# An antibody Fv against an HTH cro/C1-type protein

The binder covers the end of one helix, the loop that follows it, and parts of two other helices, a surface where leucines lie among charged side chains. The target is an HTH cro/C1-type domain-containing protein from Actinomycetes. Every structure and change in binding described here is computed, and none is measured.

Target sequence: MVLRGRPLDHRGVPKIALTAQWAAAEVGRRARARRELLDLSQEDASYLAGVSTTWWSAFERGMRTRAELPQLLGAAHALGMDSGELLKGLLPDTVREPAQVHQTRPRPRR

Starting Fv: VH: QVQLQQSGAELVKPGASVKLSCTPSGFSITRFVFQWVKQRPEQGLEWIGRILVFLGLIKYDPKFQGKATITADTSSNTAYLQLSSLTSEDTAVYYCASADDFDDKLNIMNYWGQGTTVTVSS VL: DIEMTQSPSSLGVSVGEKVTMSCKSSQNLFNKVLSINRLAWYQQKPGQSPKLLIYWASIRASGVPDRFTGTGSGTDFTLTISSVKAEDLAVYYCQQGMNRRRTFGAGTKLELK

Here is the predicted structure of the unmutated complex.
Amino acid sequence: MVLRGRPLDHRGVPKIALTAQWAAAEVGRRARARRELLDLSQEDASYLAGVSTTWWSAFERGMRTRAELPQLLGAAHALGMDSGELLKGLLPDTVREPAQVHQTRPRPRR
Amino acid sequence: QVQLQQSGAELVKPGASVKLSCTPSGFSITRFVFQWVKQRPEQGLEWIGRILVFLGLIKYDPKFQGKATITADTSSNTAYLQLSSLTSEDTAVYYCASADDFDDKLNIMNYWGQGTTVTVSS
Amino acid sequence: DIEMTQSPSSLGVSVGEKVTMSCKSSQNLFNKVLSINRLAWYQQKPGQSPKLLIYWASIRASGVPDRFTGTGSGTDFTLTISSVKAEDLAVYYCQQGMNRRRTFGAGTKLELK
Repeated sequence: MVLRGRPLDHRGVPKIALTAQWAAAEVGRRARARRELLDLSQEDASYLAGVSTTWWSAFERGMRTRAELPQLLGAAHALGMDSGELLKGLLPDTVREPAQVHQTRPRPRR
Repeated sequence: QVQLQQSGAELVKPGASVKLSCTPSGFSITRFVFQWVKQRPEQGLEWIGRILVFLGLIKYDPKFQGKATITADTSSNTAYLQLSSLTSEDTAVYYCASADDFDDKLNIMNYWGQGTTVTVSS
Repeated sequence: DIEMTQSPSSLGVSVGEKVTMSCKSSQNLFNKVLSINRLAWYQQKPGQSPKLLIYWASIRASGVPDRFTGTGSGTDFTLTISSVKAEDLAVYYCQQGMNRRRTFGAGTKLELK
């Protein structure tokens, strides 16, 4: 099968890692803004999210590019947000079929 | 419009406790931040503390630590302020105030109750 | 802790006059993350609960007349009433919302001459 059988694509991870840095930065900014709006300390937010304060600080700075699902759900809970709101709009137009992924067009520069 | 209905006036003795209530009309308290404010006769406003009802998180001004206990009961849709070990310094009008937790105004007091007068007399 | 200083403590005016009152904080109230000043103004008429007039230093709350204007940033803030009406006779409080606490100023009482 051509679409699933590409040499890079047998276990292929698309170039999502570059977008993960961008997405982590944006999620971190949203989390910080929402936490400040709620008038929560980072200690309050980390406690409610079930993570360390060190983890939360790194999260807000965009350093948690590989956050696990429970950590993201805990963060959304601590911020009184639906997890969809926290991640909204982070799937840019570059989300493509696997064949287009290994031939990816770069995200437009902003 | 959100209206906050507060409990009636209290006449109490020194050393006693009193529990004041605040009920929003037509809306669940789980979507509100409730704050309590004290005003002694002919005096200004003092912030007592707040509860983020949806998170169960409470913050007090240090001056009211040990004096005030803020709670909320979702089954009765009511926020409470309990004042303990009452003295003449506790004679005041007590306001509840609130903002919608979905509004970027969470750290201000957009809705106010009518106030509850507490009189501590020996 | 952030101290809030209002001046003057009272102010005598005639109907139709322009009124300006000051609120100063001991610390900067500008929140860089939200790009707002965490300063609000409240009006309290005799025998009534306080009412929100201005939030974020300069935004009028719903239903507040255009004659009320909030200005300033950082540590220095001003409430202006462009043409006072009799119904504006009240005490005006500023309130900071920085540092996870709320602190009110002592108030400015607006009275008829």

Numbering runs sequentially along each chain, without an antibody numbering scheme. Each variant is made from, and compared with, the best design so far, called the incumbent.

## The target's D39 loop and its flanking helices

The first variant combines heavy-chain R50→K/F54→Y with light-chain G97→S. R50 hydrogen-bonds to the backbone of target D39, G97 grazes that residue, and F54 rests on target G80. Predicted affinity is about unchanged, and the starting design stays. K50 forms a salt bridge with D39, while Y54 and S97 keep their predecessors' contacts, so these conservative swaps seem to trade similar interactions.

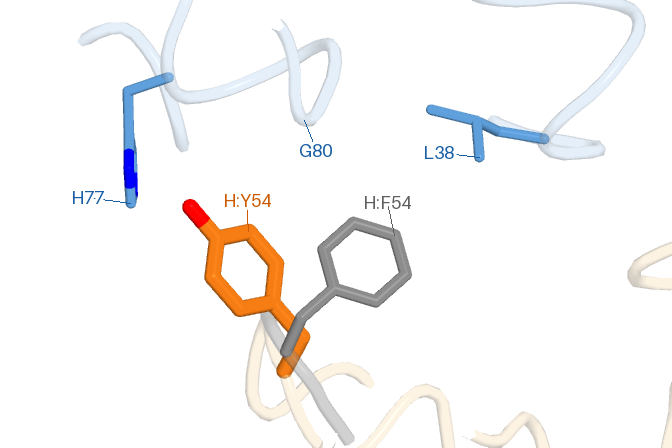
Heavy-chain F54→Y is shown near target L38, H77 and G80, with the old side chain gray, the new one orange and the target's residues blue. Dashes in these pictures mark polar contacts in a single prediction; the discussion ignores those that don't recur across predictions.

Next come heavy-chain L57→K and light-chain R38→N/R100→M. L57 packs against target D44, R38 hydrogen-bonds to the backbone of target E36, and R100 meets target D39 through both packing and a backbone hydrogen bond. The variant is predicted to bind far worse and has no reliable docked arrangement. Removing two arginines beside an acidic patch is a plausible cause, but no swap is tested alone.

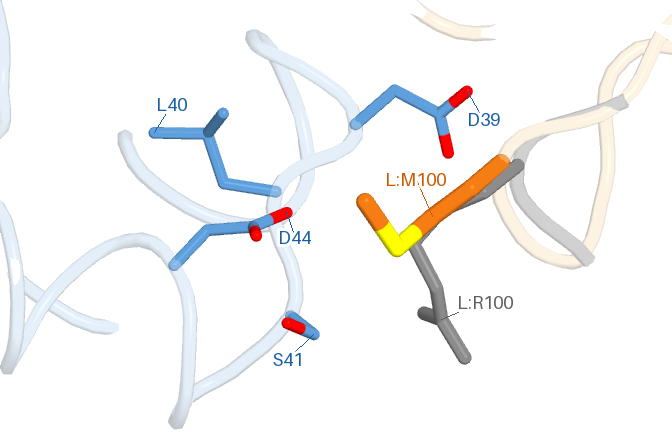
Light-chain R100→M is shown with target D39, L40, S41 and D44, with the variant laid onto the earlier pose.

Heavy-chain L55→V is then combined with light-chain N31→G/V33→T/L34→Y. L55 lies against target L48 and H77. On the target's R32–L38 helix, N31 hydrogen-bonds to E36, V33 covers R32, A33 and E36, and L34 covers A33 and E36. The calculation strongly disfavors the variant and cannot place it with confidence. Glycine cannot make a side-chain hydrogen bond, and its neighbors change polarity and size, so the hold on this helix may suffer in several ways.

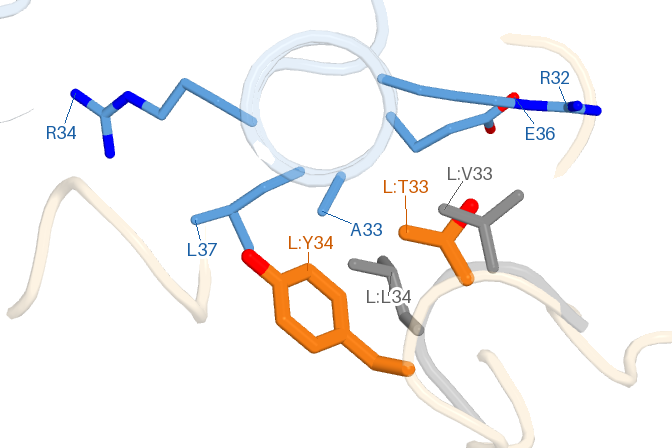
Light-chain V33→T/L34→Y is shown against target R32, A33, R34, E36 and L37, superposed on the earlier pose.

Another variant pairs heavy-chain R50→L/D104→Y with light-chain G97→D. R50 and G97 sit at target D39, and D104 touches target L37. Predicted affinity falls, and the binding geometry is uncertain. Losing a positive charge and adding a negative one near D39 could be responsible, although the bulky tyrosine may also contribute.

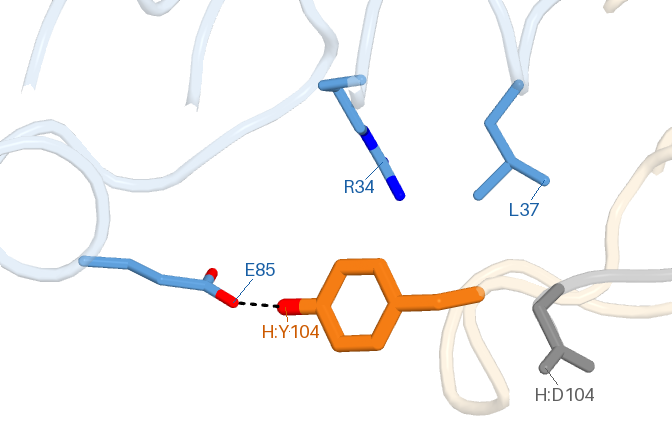
Heavy-chain D104→Y appears with target R34, L37 and E85.

## The heavy-chain loops and the target's leucines

In heavy-chain L57→D/F102→T, the leucine being replaced packs against target D44, while the phenylalanine has no stable contact. The predicted effect is positive, and this variant becomes the incumbent. D57 now packs on target L40 but lies near the like charge of D44, and T102 remains out of steady contact. These contacts do not explain the gain, and neither swap can take the credit alone.

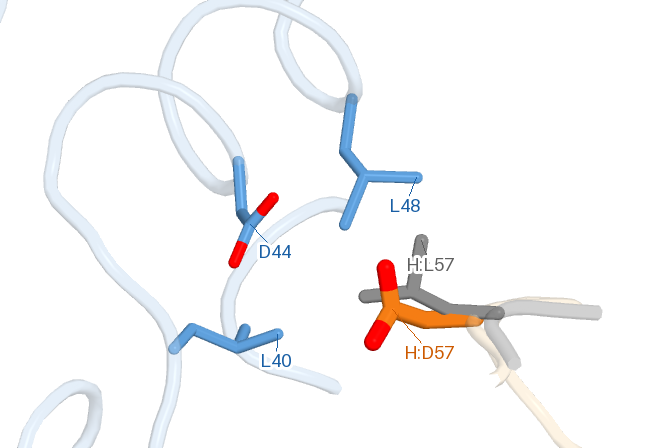
Heavy-chain L57→D is drawn beside target L40, D44 and L48.

The single swap heavy-chain L106→R changes a residue lying against target L37 and L38. Predicted affinity falls sharply, and no dependable pose emerges. Arginine probably suits this spot poorly because it brings a charge against two hydrophobic side chains, close to target R34.

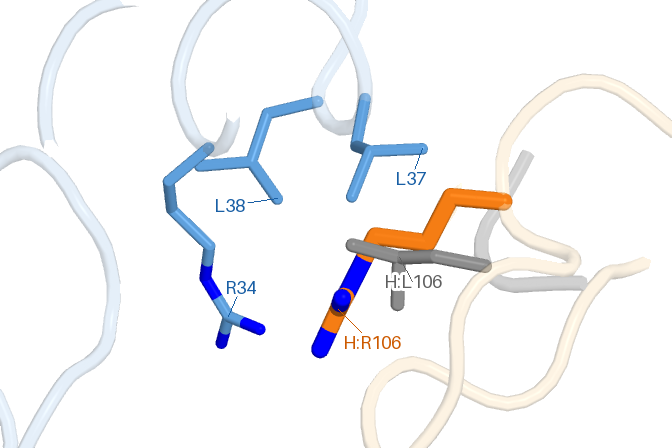
Heavy-chain L106→R is shown with target R34, L37 and L38.

Heavy-chain D101→P/L106→A comes with light-chain L34→F. D101 only brushes target R34 and G80, L106 covers target L37 and L38, and L34 meets target A33 and E36. This combination is strongly disfavored by the calculation, which leaves its placement unresolved. Alanine may be too short to cover the leucines, though proline could also distort CDR-H3 and phenylalanine could crowd the helix.

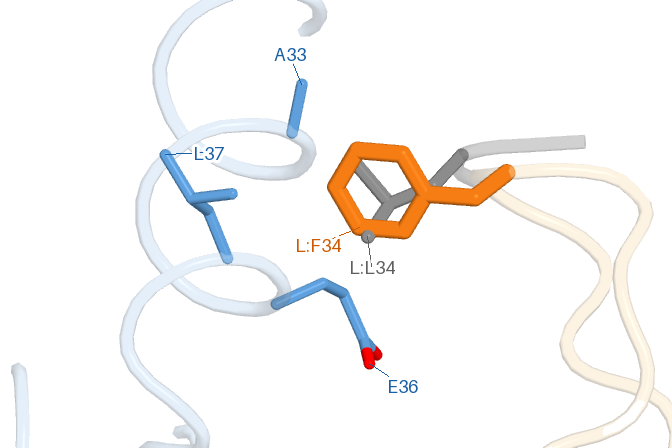
Light-chain L34→F is shown beside target A33, E36 and L37.

Heavy-chain L55→N alters a side chain that, in the incumbent, packs on target L48 and A78. The variant is predicted to bind better and is carried forward. N55 keeps those contacts, touches target H77 and hydrogen-bonds to the backbone of A78. Heavy-chain F54 and D57 also gain packing on target L79 and L48, respectively. Asparagine is close to leucine in size, and its amide likely helps by satisfying an exposed backbone group at the helix end.

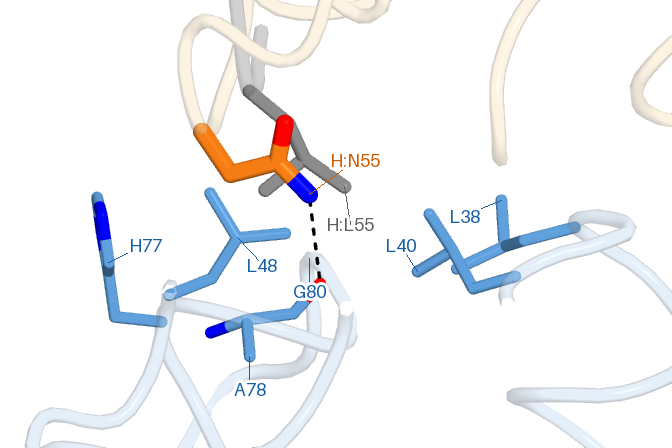
Heavy-chain L55→N is shown among target L38, L40, L48, H77, A78 and G80.

## Where both chains meet the target's E36–D44 stretch

The next variant joins heavy-chain D57→F to light-chain R38→K/R102→A. D57 touches target L40 and L48 near D44, R38 hydrogen-bonds to the backbones of target E36 and L37, and R102 forms a salt bridge with target D39. Predicted binding hardly changes, so the incumbent stands. F57 packs on L40, D44 and L48, K38 keeps the bond to E36, and A102 has no steady contact. Heavy-chain K59 loses its salt bridge to D44, while heavy-chain R50 gains one to D39, perhaps covering for the missing arginine.

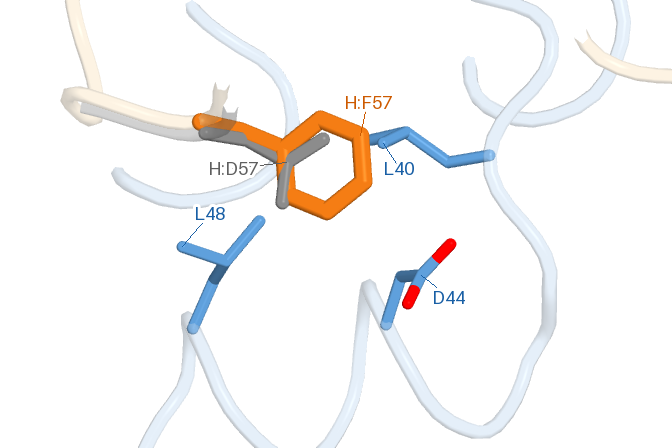
Heavy-chain D57→F appears with target L40, D44 and L48.

Light-chain L34→D, made alone, replaces a leucine resting on target A33, E36 and L37. The predicted effect is strongly negative. D34 makes no lasting contact, and light-chain R38 loses its hydrogen bond to the E36 backbone. A short, charged side chain presumably cannot replace the nonpolar packing, and E36 may repel it.

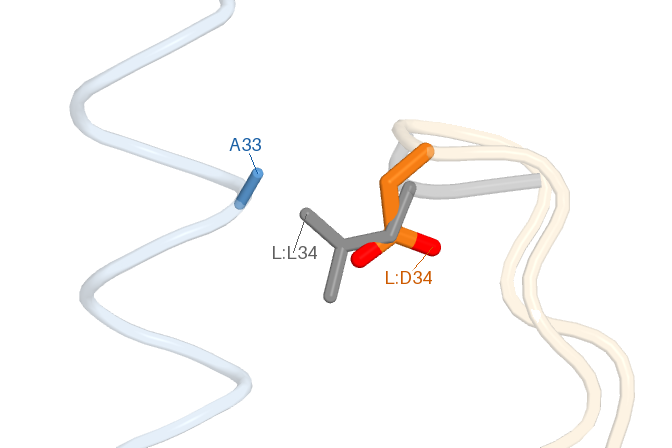
Light-chain L34→D is shown near target A33, with the old binder laid onto the new pose.

Heavy-chain I58→T/L106→I is combined with light-chain R38→K/M98→F. L106 packs on target R34, L37 and L38, and R38 bonds to the backbones of target E36 and L37. M98 skims target D39, and I58 has no steady contact. Predicted affinity rises, making this the new incumbent. I106 keeps hydrophobic bulk against R34 and L38, while K38 retains the E36 bond and adds a salt bridge to D39. T58 and F98 make no steady contact. Elsewhere, heavy-chain R31 pairs with target E85, and heavy-chain D57 no longer lies close to target D44. Better charge pairing may explain the gain, but K38 also appeared in a neutral variant and cannot be credited alone.

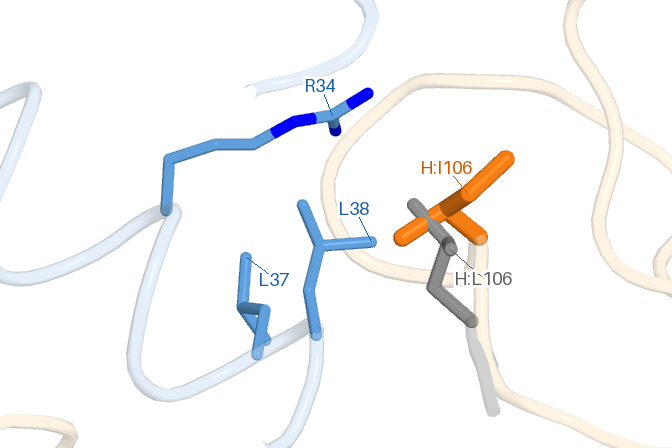
Heavy-chain L106→I is drawn against target R34, L37 and L38.

## The heavy chain at target R34, L38 and L40

Heavy-chain L52→M/N55→F/D103→G changes three contacting residues. L52 packs on target L38 and L40, N55 touches target L48 and H77 and bonds to the A78 backbone, and the backbone of D103 hydrogen-bonds to target R34. The variant is predicted to bind much worse, with no trustworthy pose. Phenylalanine cannot make the amide's hydrogen bond, and methionine may fit the leucines less well, but their effects cannot be separated.

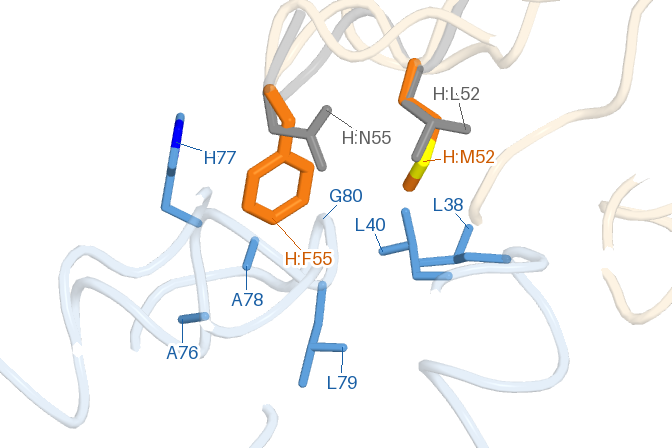
Heavy-chain L52→M/N55→F is shown with target L38, L40 and A76 through G80, superposed on the earlier pose.

Heavy-chain L52→K with light-chain R102→G replaces the leucine on target L38 and L40 and an arginine paired with target D39. Predicted affinity drops steeply, and the complex cannot be modelled with confidence. Since an earlier variant tolerated alanine at light-chain 102, the charge placed against the leucines is the likelier cause, though glycine could also loosen CDR-L3.

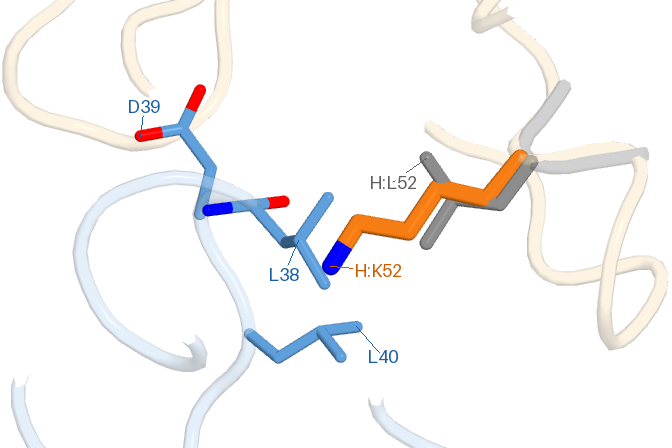
Heavy-chain L52→K is shown with target L38, D39 and L40, with the variant laid onto the earlier pose.

In heavy-chain S28→T/D100→T/D103→G, only D103 starts with a steady contact, its backbone hydrogen bond to target R34. The calculation favors this variant, and it replaces the incumbent. G103 keeps that bond, which needs no side chain, and heavy-chain D104 gains packing on target L37. Neither threonine makes steady contact. Removing two aspartates may let CDR-H3 settle differently, but the contacts leave the reason open. The result also suggests that G103 was not the main problem when paired with M52 and F55.

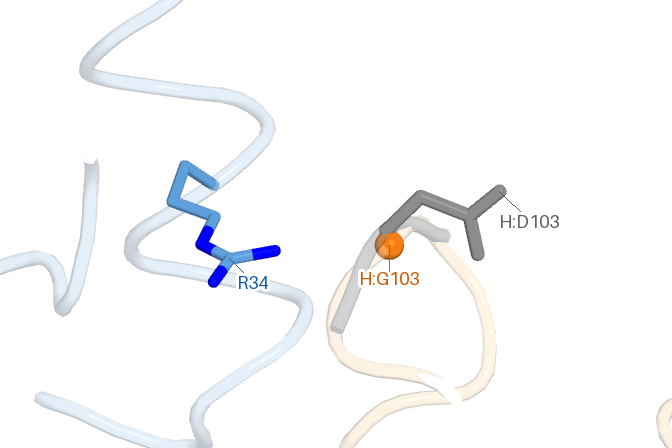
Heavy-chain D103→G is shown beside target R34.

## The whole interface

That last variant is the best overall, with a confidently modelled interface and far better predicted binding than the start. It carries heavy-chain S28→T/L55→N/L57→D/I58→T/D100→T/F102→T/D103→G/L106→I and light-chain R38→K/M98→F.

Final Fv: VH: QVQLQQSGAELVKPGASVKLSCTPSGFTITRFVFQWVKQRPEQGLEWIGRILVFNGDTKYDPKFQGKATITADTSSNTAYLQLSSLTSEDTAVYYCASATDTGDKINIMNYWGQGTTVTVSS VL: DIEMTQSPSSLGVSVGEKVTMSCKSSQNLFNKVLSINKLAWYQQKPGQSPKLLIYWASIRASGVPDRFTGTGSGTDFTLTISSVKAEDLAVYYCQQGFNRRRTFGAGTKLELK

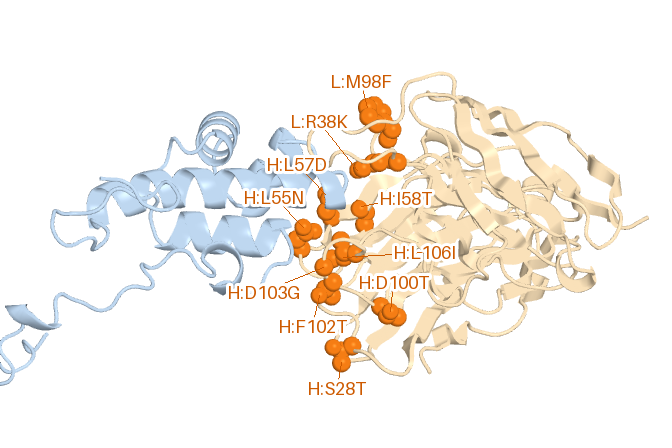
The final complex shows the target in pale blue, the binder in pale orange, and side chains that differ from the start as orange spheres.

The predictions favor medium-sized aliphatic side chains over the target's L37, L38 and L40, supplied by heavy-chain L52 and I106 and light-chain L34. Heavy-chain F54 adds an aromatic ring over target L38, L79 and G80. A small amide at heavy-chain 55 is favored for reaching the backbone of target A78, whereas heavy-chain 57 appears more tolerant.

Around target E36 and D39, the favored design presents positive charges and hydrogen-bond donors: light-chain N31, K38, R100 and R102, and heavy-chain N107. Heavy-chain K59 pairs with target D44, and the CDR-H3 backbone at 102 and 103 holds target R34.

The clearest things the predictions disfavor are arginine at heavy-chain 106 and aspartate at light-chain 34, each a charge in place of a packing leucine. Combined swaps also caution, less directly, against lysine at heavy-chain 52, alanine at heavy-chain 106, aromatics at heavy-chain 55 or light-chain 34, and stripping several positive charges from around the target's acidic patch.